Q: A tryptophan on a target helix, with binder side chains gathered against it, marks this site on demethylmenaquinone methyltransferase from Staphylococcaceae.

The target is: MQTENRIQTIFNSISDDYDHMNDIISFNQHTIWRNRTNREIFVKPGHQVLDLCCGTGDWTIQLAKNAGADITGLDFSENMLKVAREKTADIENITLVQGDATELPYDNNAFDIITIGFGLRNLPDYEKAVKEFYRVLKPGGQLVILETSNPENALINYGFNIYFGKIMPFLGEKITGSGQEYAWLYESTSNFLSKAELKSMMHTNGYINIKVIPHTFGTAATHIGYKPLEAAM

The starting nanobody is: EVKLVESGGGLVQPGGSLRLSCAASGFTISTAILGWYRQTPGKQRDLVADIDEGGGALYGDSVKGRFTISRDNTKNTVYLQMNSLKPEDTAVYYCAAILPGPFNLVYWGQGTQVTVSS

Predicted structure:
């Protein structure tokens, strides 16, 4: 009862600022996280870069600002790629490919950098995917995973569960009439690997120098790992 | 709990027809992109067809003119009508639902086997 009254009070104070609330919830956070992740990626002339689960191409476009590099965006949805092709029509160093990230249509050691943004949790087999990324990555190449995550701190995780499990579906339903999108995000994130589990899976699959960068109190994270220069084949 | 359940698979002779169904529960499909994908062992999941919220359908090259994707939002179900089936259509067929947005949420069904053999 008091929790519900506090939720209603919060909702009433921000319900008339519908567009601002959507920006806070969905848009600005993922942009901030991507920008912070980009600081860890140094795309150079001659690099072959694979952007997996590229969707409508937002990260692919950012990576393509590095002249002399070739950026391949891959997504399994042709409807998402239709939008990406429209957005990238004038960008000569982007190639867009329909494909399955768990069975990549490339030879071993083909790419210098592999990125995957908010896509890994959607794949049917995470470990198969991470093995496939390793296979197509060149020795010394970089894997960069950006994904939503559960916070490790018990108090923050408790607040996260209340906010995303109850407040956000409620506000989404009241403001946009579309609370199912927020419930889906919460469920998908809750069922995904922890930051430690993903790091361990990368380590078990041969990646070295693994770095984990938490974002926004641990509600997202960037995992970075490298294929060794003398990697086994 | 979000769930996609495929049905309608089975054994059929070349030239035959099957209709696959994918029933969704735990969400309404009205705002989702829905699709059918197929996989043979050791190969990637190939796009068969997908359909957007407005009914716009896109097809893989090997199935154009033979397969038709449709959606029924009142039954929360997506369908794949497969006509003029060939042995190369033999695969596990998976239903997928995509909720577009900054995070592009995706769910997969468990798959249904289609076997085209004499």
């Amino acid at each position: 009862m008091q929790t519900e009254n506090r939720i209603q009070t919060i909702f009433n104070s921000i319900s008339d600022d519908y567009d601002h609330m959507n920006d806070i919830i969905s848009f600005n956070q993922h942009t901030i996280w991507r920008n912070r992740t980009n600081r860890e990626i140094f795309v150079k002339p001659g690099h072959q870069v694979l952007d997996l689960c590229c969707g409508t191409g937002d990260w692919t476009i950012q990576l393509a600002k590095n002249a002399g590099a070739d950026i391949t965006g891959l997504d399994f949805s042709e409807n998402m790629l239709k939008v990406a092709r429209e957005k990238t029509a004038d960008i000569e160093n982007i190639t867009l490919v329909q494909g399955d990230a768990t069975e990549l249509p490339y030879d071993n050691n083909a790419f210098d950098i592999i990125t995957i943004g908010f896509g890994l949790r959607n794949l049917p087999d995470y470990e198969k995917a991470v093995k496939e990324f390793y296979r197509v990555l060149k020795p010394g190449g970089q894997l960069v995973i950006l994904e939503t995550s559960n916070p490790e701190n018990a108090l923050i995780n408790y607040g996260f569960n209340i906010y995303f499990g109850k407040i956000m579906p409620f506000l989404g339903e009241k403001i946009t009439g579309s609370g199912q999108e927020y419930a889906w995000l919460y469920e998908s994130t809750s069922n995904f690997l922890s930051k430690a589990e993903l790091k361990s899976m990368m380590h078990t699959n041969g990646y070295i120098n693994i770095k984990v960068i938490p974002h926004t109190f641990g509600t997202a994270a960037t995992h970075i790992g490298y294929k060794p220069l003398e990697a086994a084949m | 709990e979000v769930k996609l359940v495929e049905s309608g698979g089975g054994l059929v002779q070349p030239g035959g027809s099957l209709r696959l169904s994918c029933a969704a529960s735990g969400f309404t499909i009205s705002t989702a992109i829905l699709g059918w994908y197929r996989q043979t062992p050791g190969k990637q999941r190939d796009l068969v067809a997908d359909i957007d919220e407005g009914g716009g359908a896109l097809y893989g090259d090997s199935v154009k003119g033979r397969f038709t994707i449709s959606r029924d939002n009142t039954k929360n179900t997506v369908y794949l009508q497969m006509n003029s089936l060939k042995p190369e259509d033999t695969a596990v067929y998976y239903c997928a639902a995509i909720l577009p947005g900054p995070f592009n949420l995706v769910y997969w069904g468990q798959g249904t086997q289609v076997t085209v053999s004499s």

How do they meet?

A: Neither this binder nor its mutants have been made or assayed; all structures and outcomes are computed. Numbering is sequential along each chain, with no antibody scheme.

That tryptophan is target Trp184, whose binder neighbours include Phe27 in CDR1 and Leu99 and Leu105 in CDR3. Binder Phe103 nestles among target His30, Trp33, Phe118, Thr148 and Leu185. CDR2 faces target Glu78 and Asn79, while framework Tyr37 and Trp108 rest on target Phe76.

Q: With the start as the current lead, what is the verdict on L58A, L99F and V106I: tighter, looser or the same?

A: About the same predicted binding, so the lead stays. In CDR2, Ala58 keeps target Glu78 but loses Asn79. In CDR3, Phe99 touches target Glu181 and Trp184 as leucine does, while Ile106 gives up target Phe76 and a backbone hydrogen bond to Asn122. Binder Asn104 gains a hydrogen bond to target Gly117, and binder Leu105 leaves Trp184. Gains and losses may cancel.

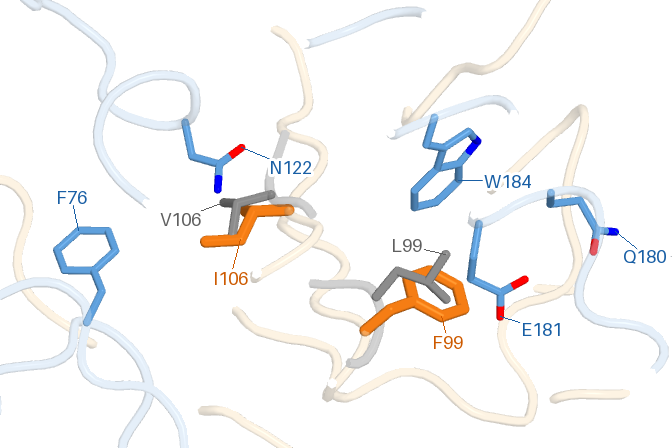
L99F and V106I near target Phe76, Asn122 and Trp184, with old side chains gray, new ones orange and target residues blue. Here and below, any dashes link polar atoms that lie close in one sampled model; the text follows the consensus of the predictions, so the two can differ.

Q: How would binding shift with F27Y, D50Y and L58I?

A: It is predicted to weaken greatly, with no reliable bound arrangement. In the lead, binder Phe27 lies against target Gln180 and Trp184, while CDR2's Asp50 hydrogen-bonds to target Glu78 and Asn79, which binder Leu58 also touches. A bulky tyrosine at 50 might crowd that patch, but the edits cannot be separated.

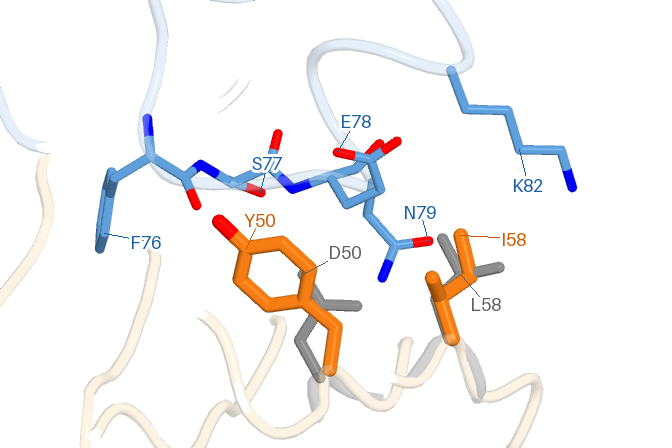
D50Y and L58I laid onto the lead's pose, near target Glu78, Asn79 and Lys82.

Q: What would you expect T28H to do to binding strength?

A: Weaken it sharply, according to the prediction. Thr28 in CDR1 hydrogen-bonds to target Gln180 through its backbone, and the mutant cannot be placed with confidence. Histidine has the same backbone groups, so this contact does not explain the loss.

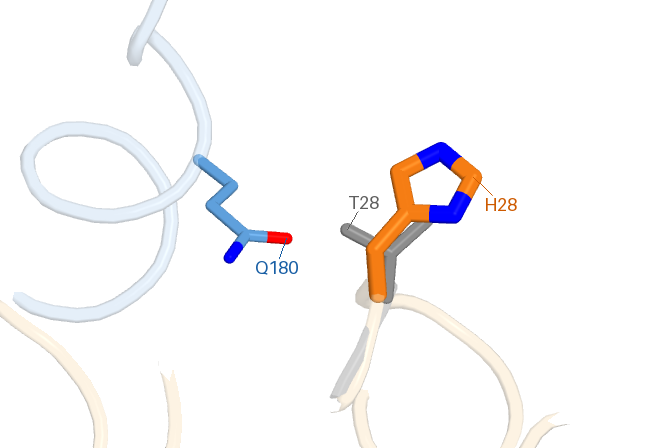
T28H overlaid on the lead's pose, beside target Gln180.

Q: In what direction, if any, would F27M, D50N and L58R move binding?

A: Far downward in the model, leaving the new contacts uncertain. The binder loses an aromatic ring against target Trp184. Facing target Glu78 and Asn79, it also loses a negative charge and gains a long, positive side chain. Arginine near glutamate sounds attractive, but any benefit is hidden in this combination.

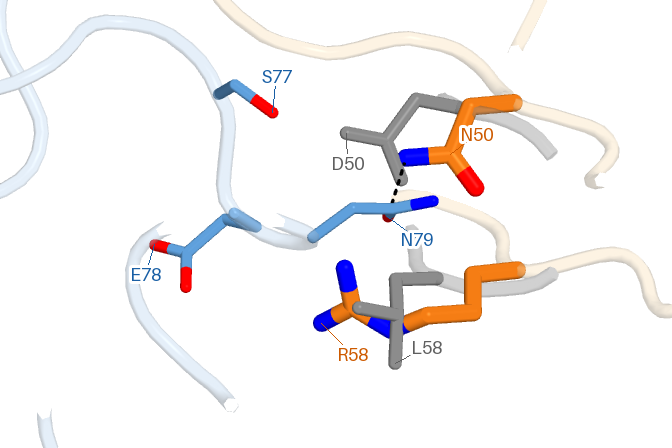
D50N and L58R with target Ser77, Glu78 and Asn79.

Q: Does the mutant with D52S, P102Y and F103Y outperform the current lead?

A: No, it is predicted to bind far worse, and no convincing complex emerges. Asp52 in CDR2 only grazes target Asn79, whereas CDR3's Pro102 rests on target His30, and Phe103 fills the largely nonpolar pocket alongside. Burying a hydroxyl there, or replacing the rigid proline, could be costly.

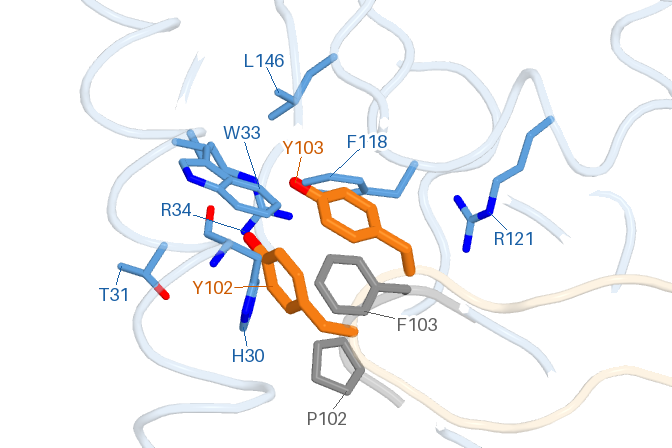
F103Y and P102Y placed on the lead's pose, near target His30, Trp33 and Phe118.

Q: Does D50T improve affinity?

A: No, predicted affinity is about steady, and the edit is not kept. Binder Thr50 still hydrogen-bonds to target Asn79 but lacks aspartate's bonds to the backbone of Glu78 and Asn79. Binder Tyr37 and Val106 also lose hydrogen bonds, while Leu58 trades target Asn79 for Lys82. Apparently a small polar residue can serve here without the full network.

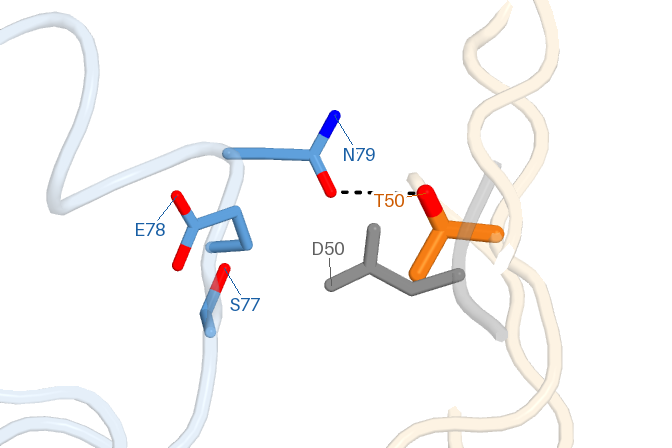
D50T beside target Ser77, Glu78 and Asn79.

Q: Tighter, looser or the same with L99I, P102Y and V106N?

A: Much looser, as computed, with no dependable placement. These CDR3 edits change the branching against target Glu181 and Trp184, remove the proline at target His30, and put a polar amide where valine meets target Phe76. Loop shape and nonpolar packing may both suffer.

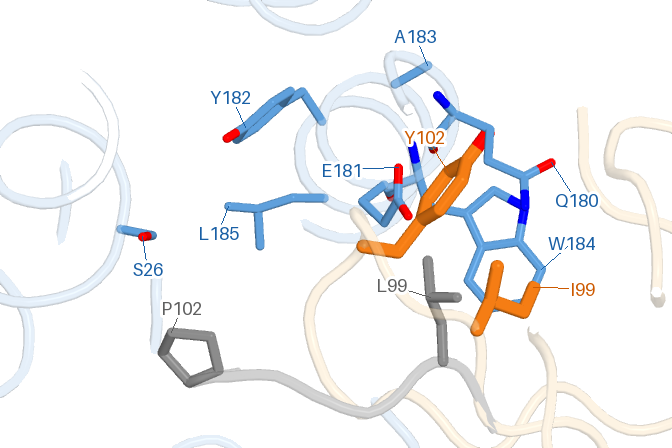
P102Y and L99I laid onto the lead's pose, with target Ser26, Glu181 and Trp184.

Q: How would binding shift if the binder took on I33L, D50L and F103D?

A: It is expected to weaken greatly, and the bound geometry is unresolved. Ile33 in CDR1 normally touches target Asn79 and Met80, and leucine at binder position 50 offers no side-chain hydrogen bonds. Aspartate at 103 would bring a charge among the target's aromatic rings, a plausible penalty, though not an isolated one.

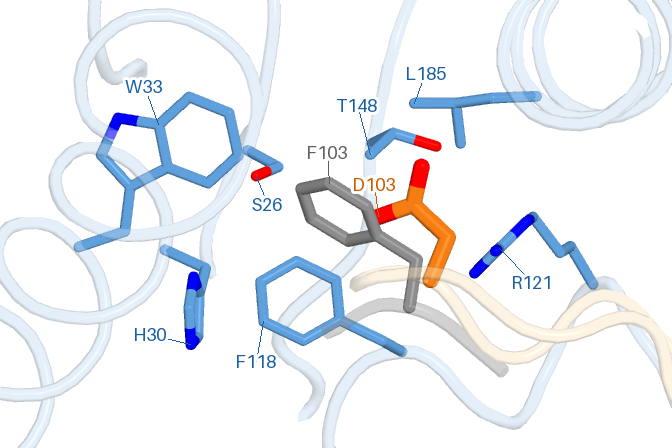
F103D overlaid on the lead's pose, among target His30, Trp33, Phe118 and Leu185.

Q: What should L99N, P102N and F103W do to binding, if anything?

A: Weaken it severely, the model suggests, without settling on a pose. Polar amides replace the binder's nonpolar contacts with target Trp184 and His30. Tryptophan keeps binder position 103 aromatic but may be too large for the pocket; its own share of the loss is unknown.

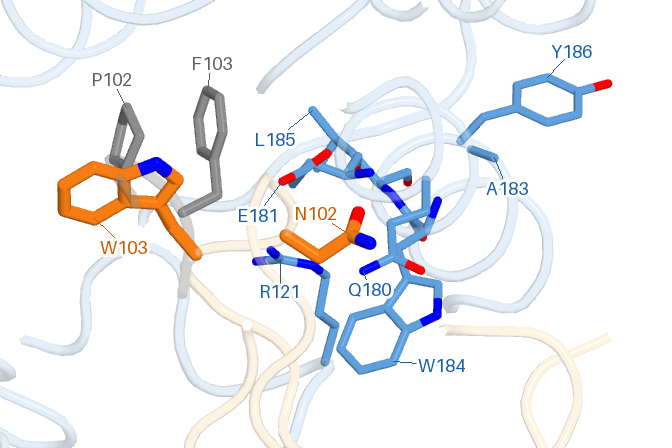
F103W and P102N placed on the lead's pose, near target Arg121, Trp184 and Leu185.

Q: Which way, if at all, would P102T alone move binding?

A: Steeply downward in the prediction, with no trustworthy pose. Binder Pro102 touches only target His30, so packing seems too little to account for this. Proline restricts the backbone and may hold CDR3 in the shape that presents Phe103. Its removal could also suffice to explain the earlier mutants that lack it.

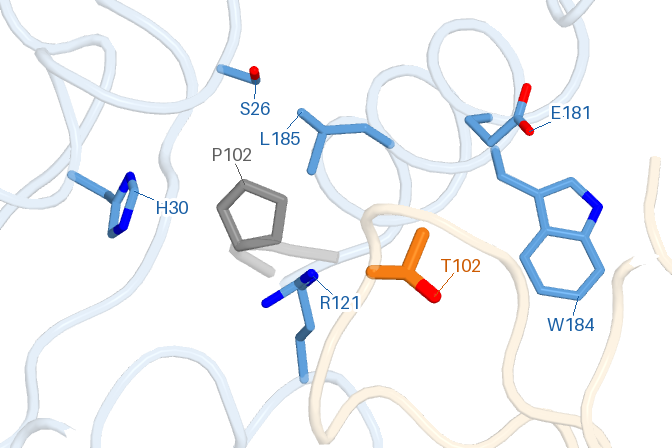
P102T laid onto the lead's pose, near target Ser26, His30 and Arg121.

Q: Does the I33M mutant outperform the current lead?

A: No, its predicted binding falls far short, and its position on the target is uncertain. Binder Ile33 sits against target Asn79 and Met80. Methionine is also nonpolar but longer and more flexible, so isoleucine's compact, branched shape may be what suits this spot.

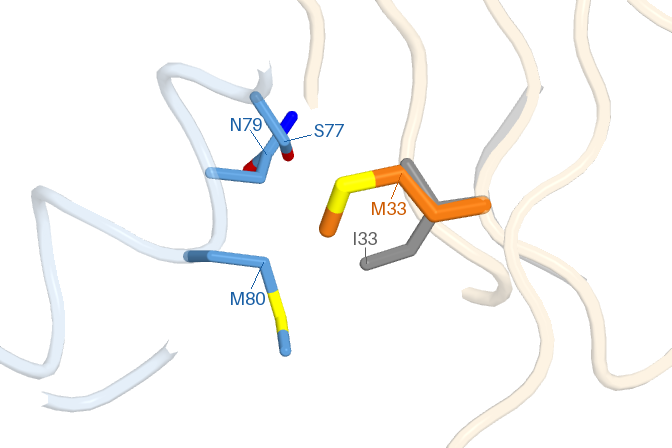
I33M overlaid on the lead's pose, beside target Ser77, Asn79 and Met80.

Q: Does G56H improve affinity for the target?

A: Yes, predicted affinity improves, and this mutant becomes the current lead. Gly56 in CDR2 hardly reaches target Asn79, whereas histidine lies against target Lys82. The ring probably helps by covering helix surface that glycine, with no side chain, leaves unused.

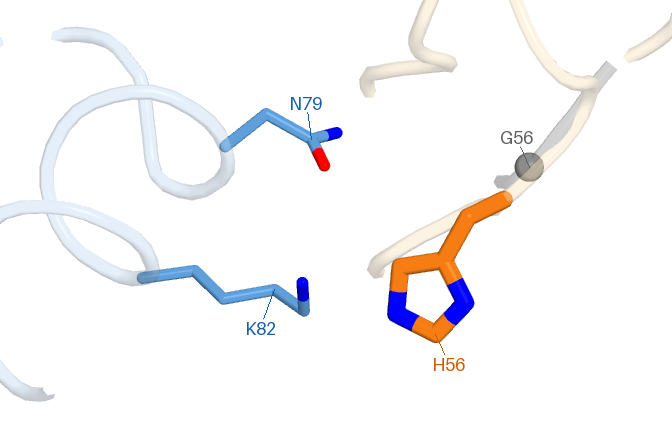
G56H with target Asn79 and Lys82.

Q: What is the verdict on adding F27M, L99E and P102N?

A: Far looser predicted binding and no credible pose, so none is kept. In the current lead, binder Phe27 touches target Trp184, and binder Leu99 meets target Gln180, Glu181 and Trp184. A glutamate there might repel Glu181, though losing the binder's proline could be enough by itself.

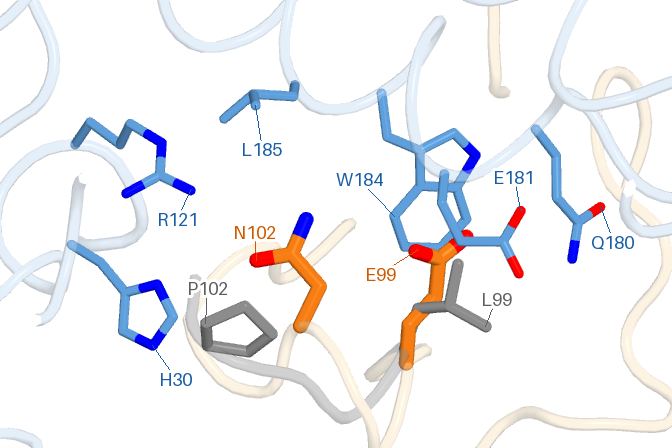
P102N and L99E placed on the lead's pose, near target His30, Glu181 and Trp184.

Q: How would binding shift with just L99F added to the lead?

A: It is predicted to strengthen, and the edit is carried forward. Binder Phe99 keeps target Trp184 but leaves Gln180 and Glu181. Binder His56 and Asn104 gain backbone hydrogen bonds to target Asn79 and Arg121 respectively, while binder Thr28 loses its bond to Gln180. An aromatic ring plausibly suits tryptophan's broad face. The same edit brings no net gain alongside L58A and V106I, so those partners may mask it, or it may need His56.

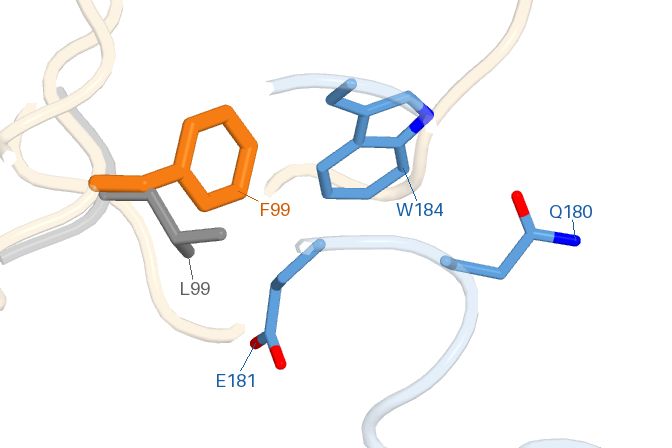
L99F beside target Gln180, Glu181 and Trp184.

Q: What would you expect from F27L, T31G and L58A?

A: Stronger predicted binding, making this the current lead. In CDR1, Leu27 retains the contact with target Trp184, and position 31 has no lasting target contact before or after. Binder Ala58 keeps target Glu78 but releases Asn79, which gains a further hydrogen bond from binder His56. The smaller alanine may give histidine room, but no single edit can take the credit.

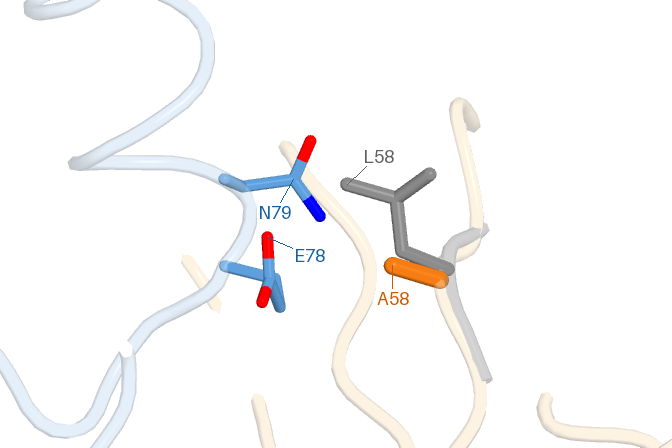
L58A beside target Glu78 and Asn79.

Q: Which design comes out best overall?

A: The one carrying F27L, T31G, G56H, L58A and L99F. It is predicted to bind far better than the start, with a confidently modelled interface.

Its sequence is: EVKLVESGGGLVQPGGSLRLSCAASGLTISGAILGWYRQTPGKQRDLVADIDEGGHAAYGDSVKGRFTISRDNTKNTVYLQMNSLKPEDTAVYYCAAIFPGPFNLVYWGQGTQVTVSS

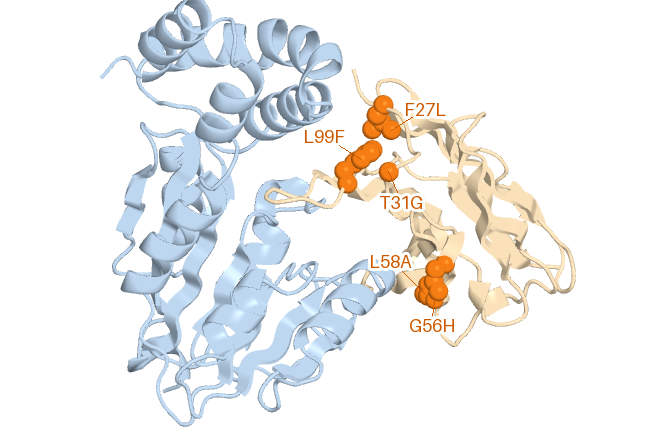
The whole final complex, with the target pale blue, the binder pale orange and side chains that differ from the start as orange spheres.

Q: What does this target want from a binder?

A: The predictions favor nonpolar cover for target Trp184: phenylalanine at binder position 99, supported by Leu105 and by position 27, where leucine suffices. They favor keeping binder Pro102 and Phe103 at the pocket around target His30, Trp33 and Phe118, although Phe103 is never changed alone. Binder Tyr37, Ile98, Val106 and Trp108 surround target Phe76, and the CDR3 backbone hydrogen-bonds to target Arg121 and Asn122.

Along the target helix from Glu78 to Lys82, they favor a binder with histidine at 56, aspartate or threonine at 50 and isoleucine at 33, with alanine acceptable at 58.

They argue against replacing binder Pro102, and against I33M and T28H, each costly alone. Charge or extra bulk at binder position 103, and polar side chains at 99 or 106, also look best avoided, though that evidence comes only from combined edits.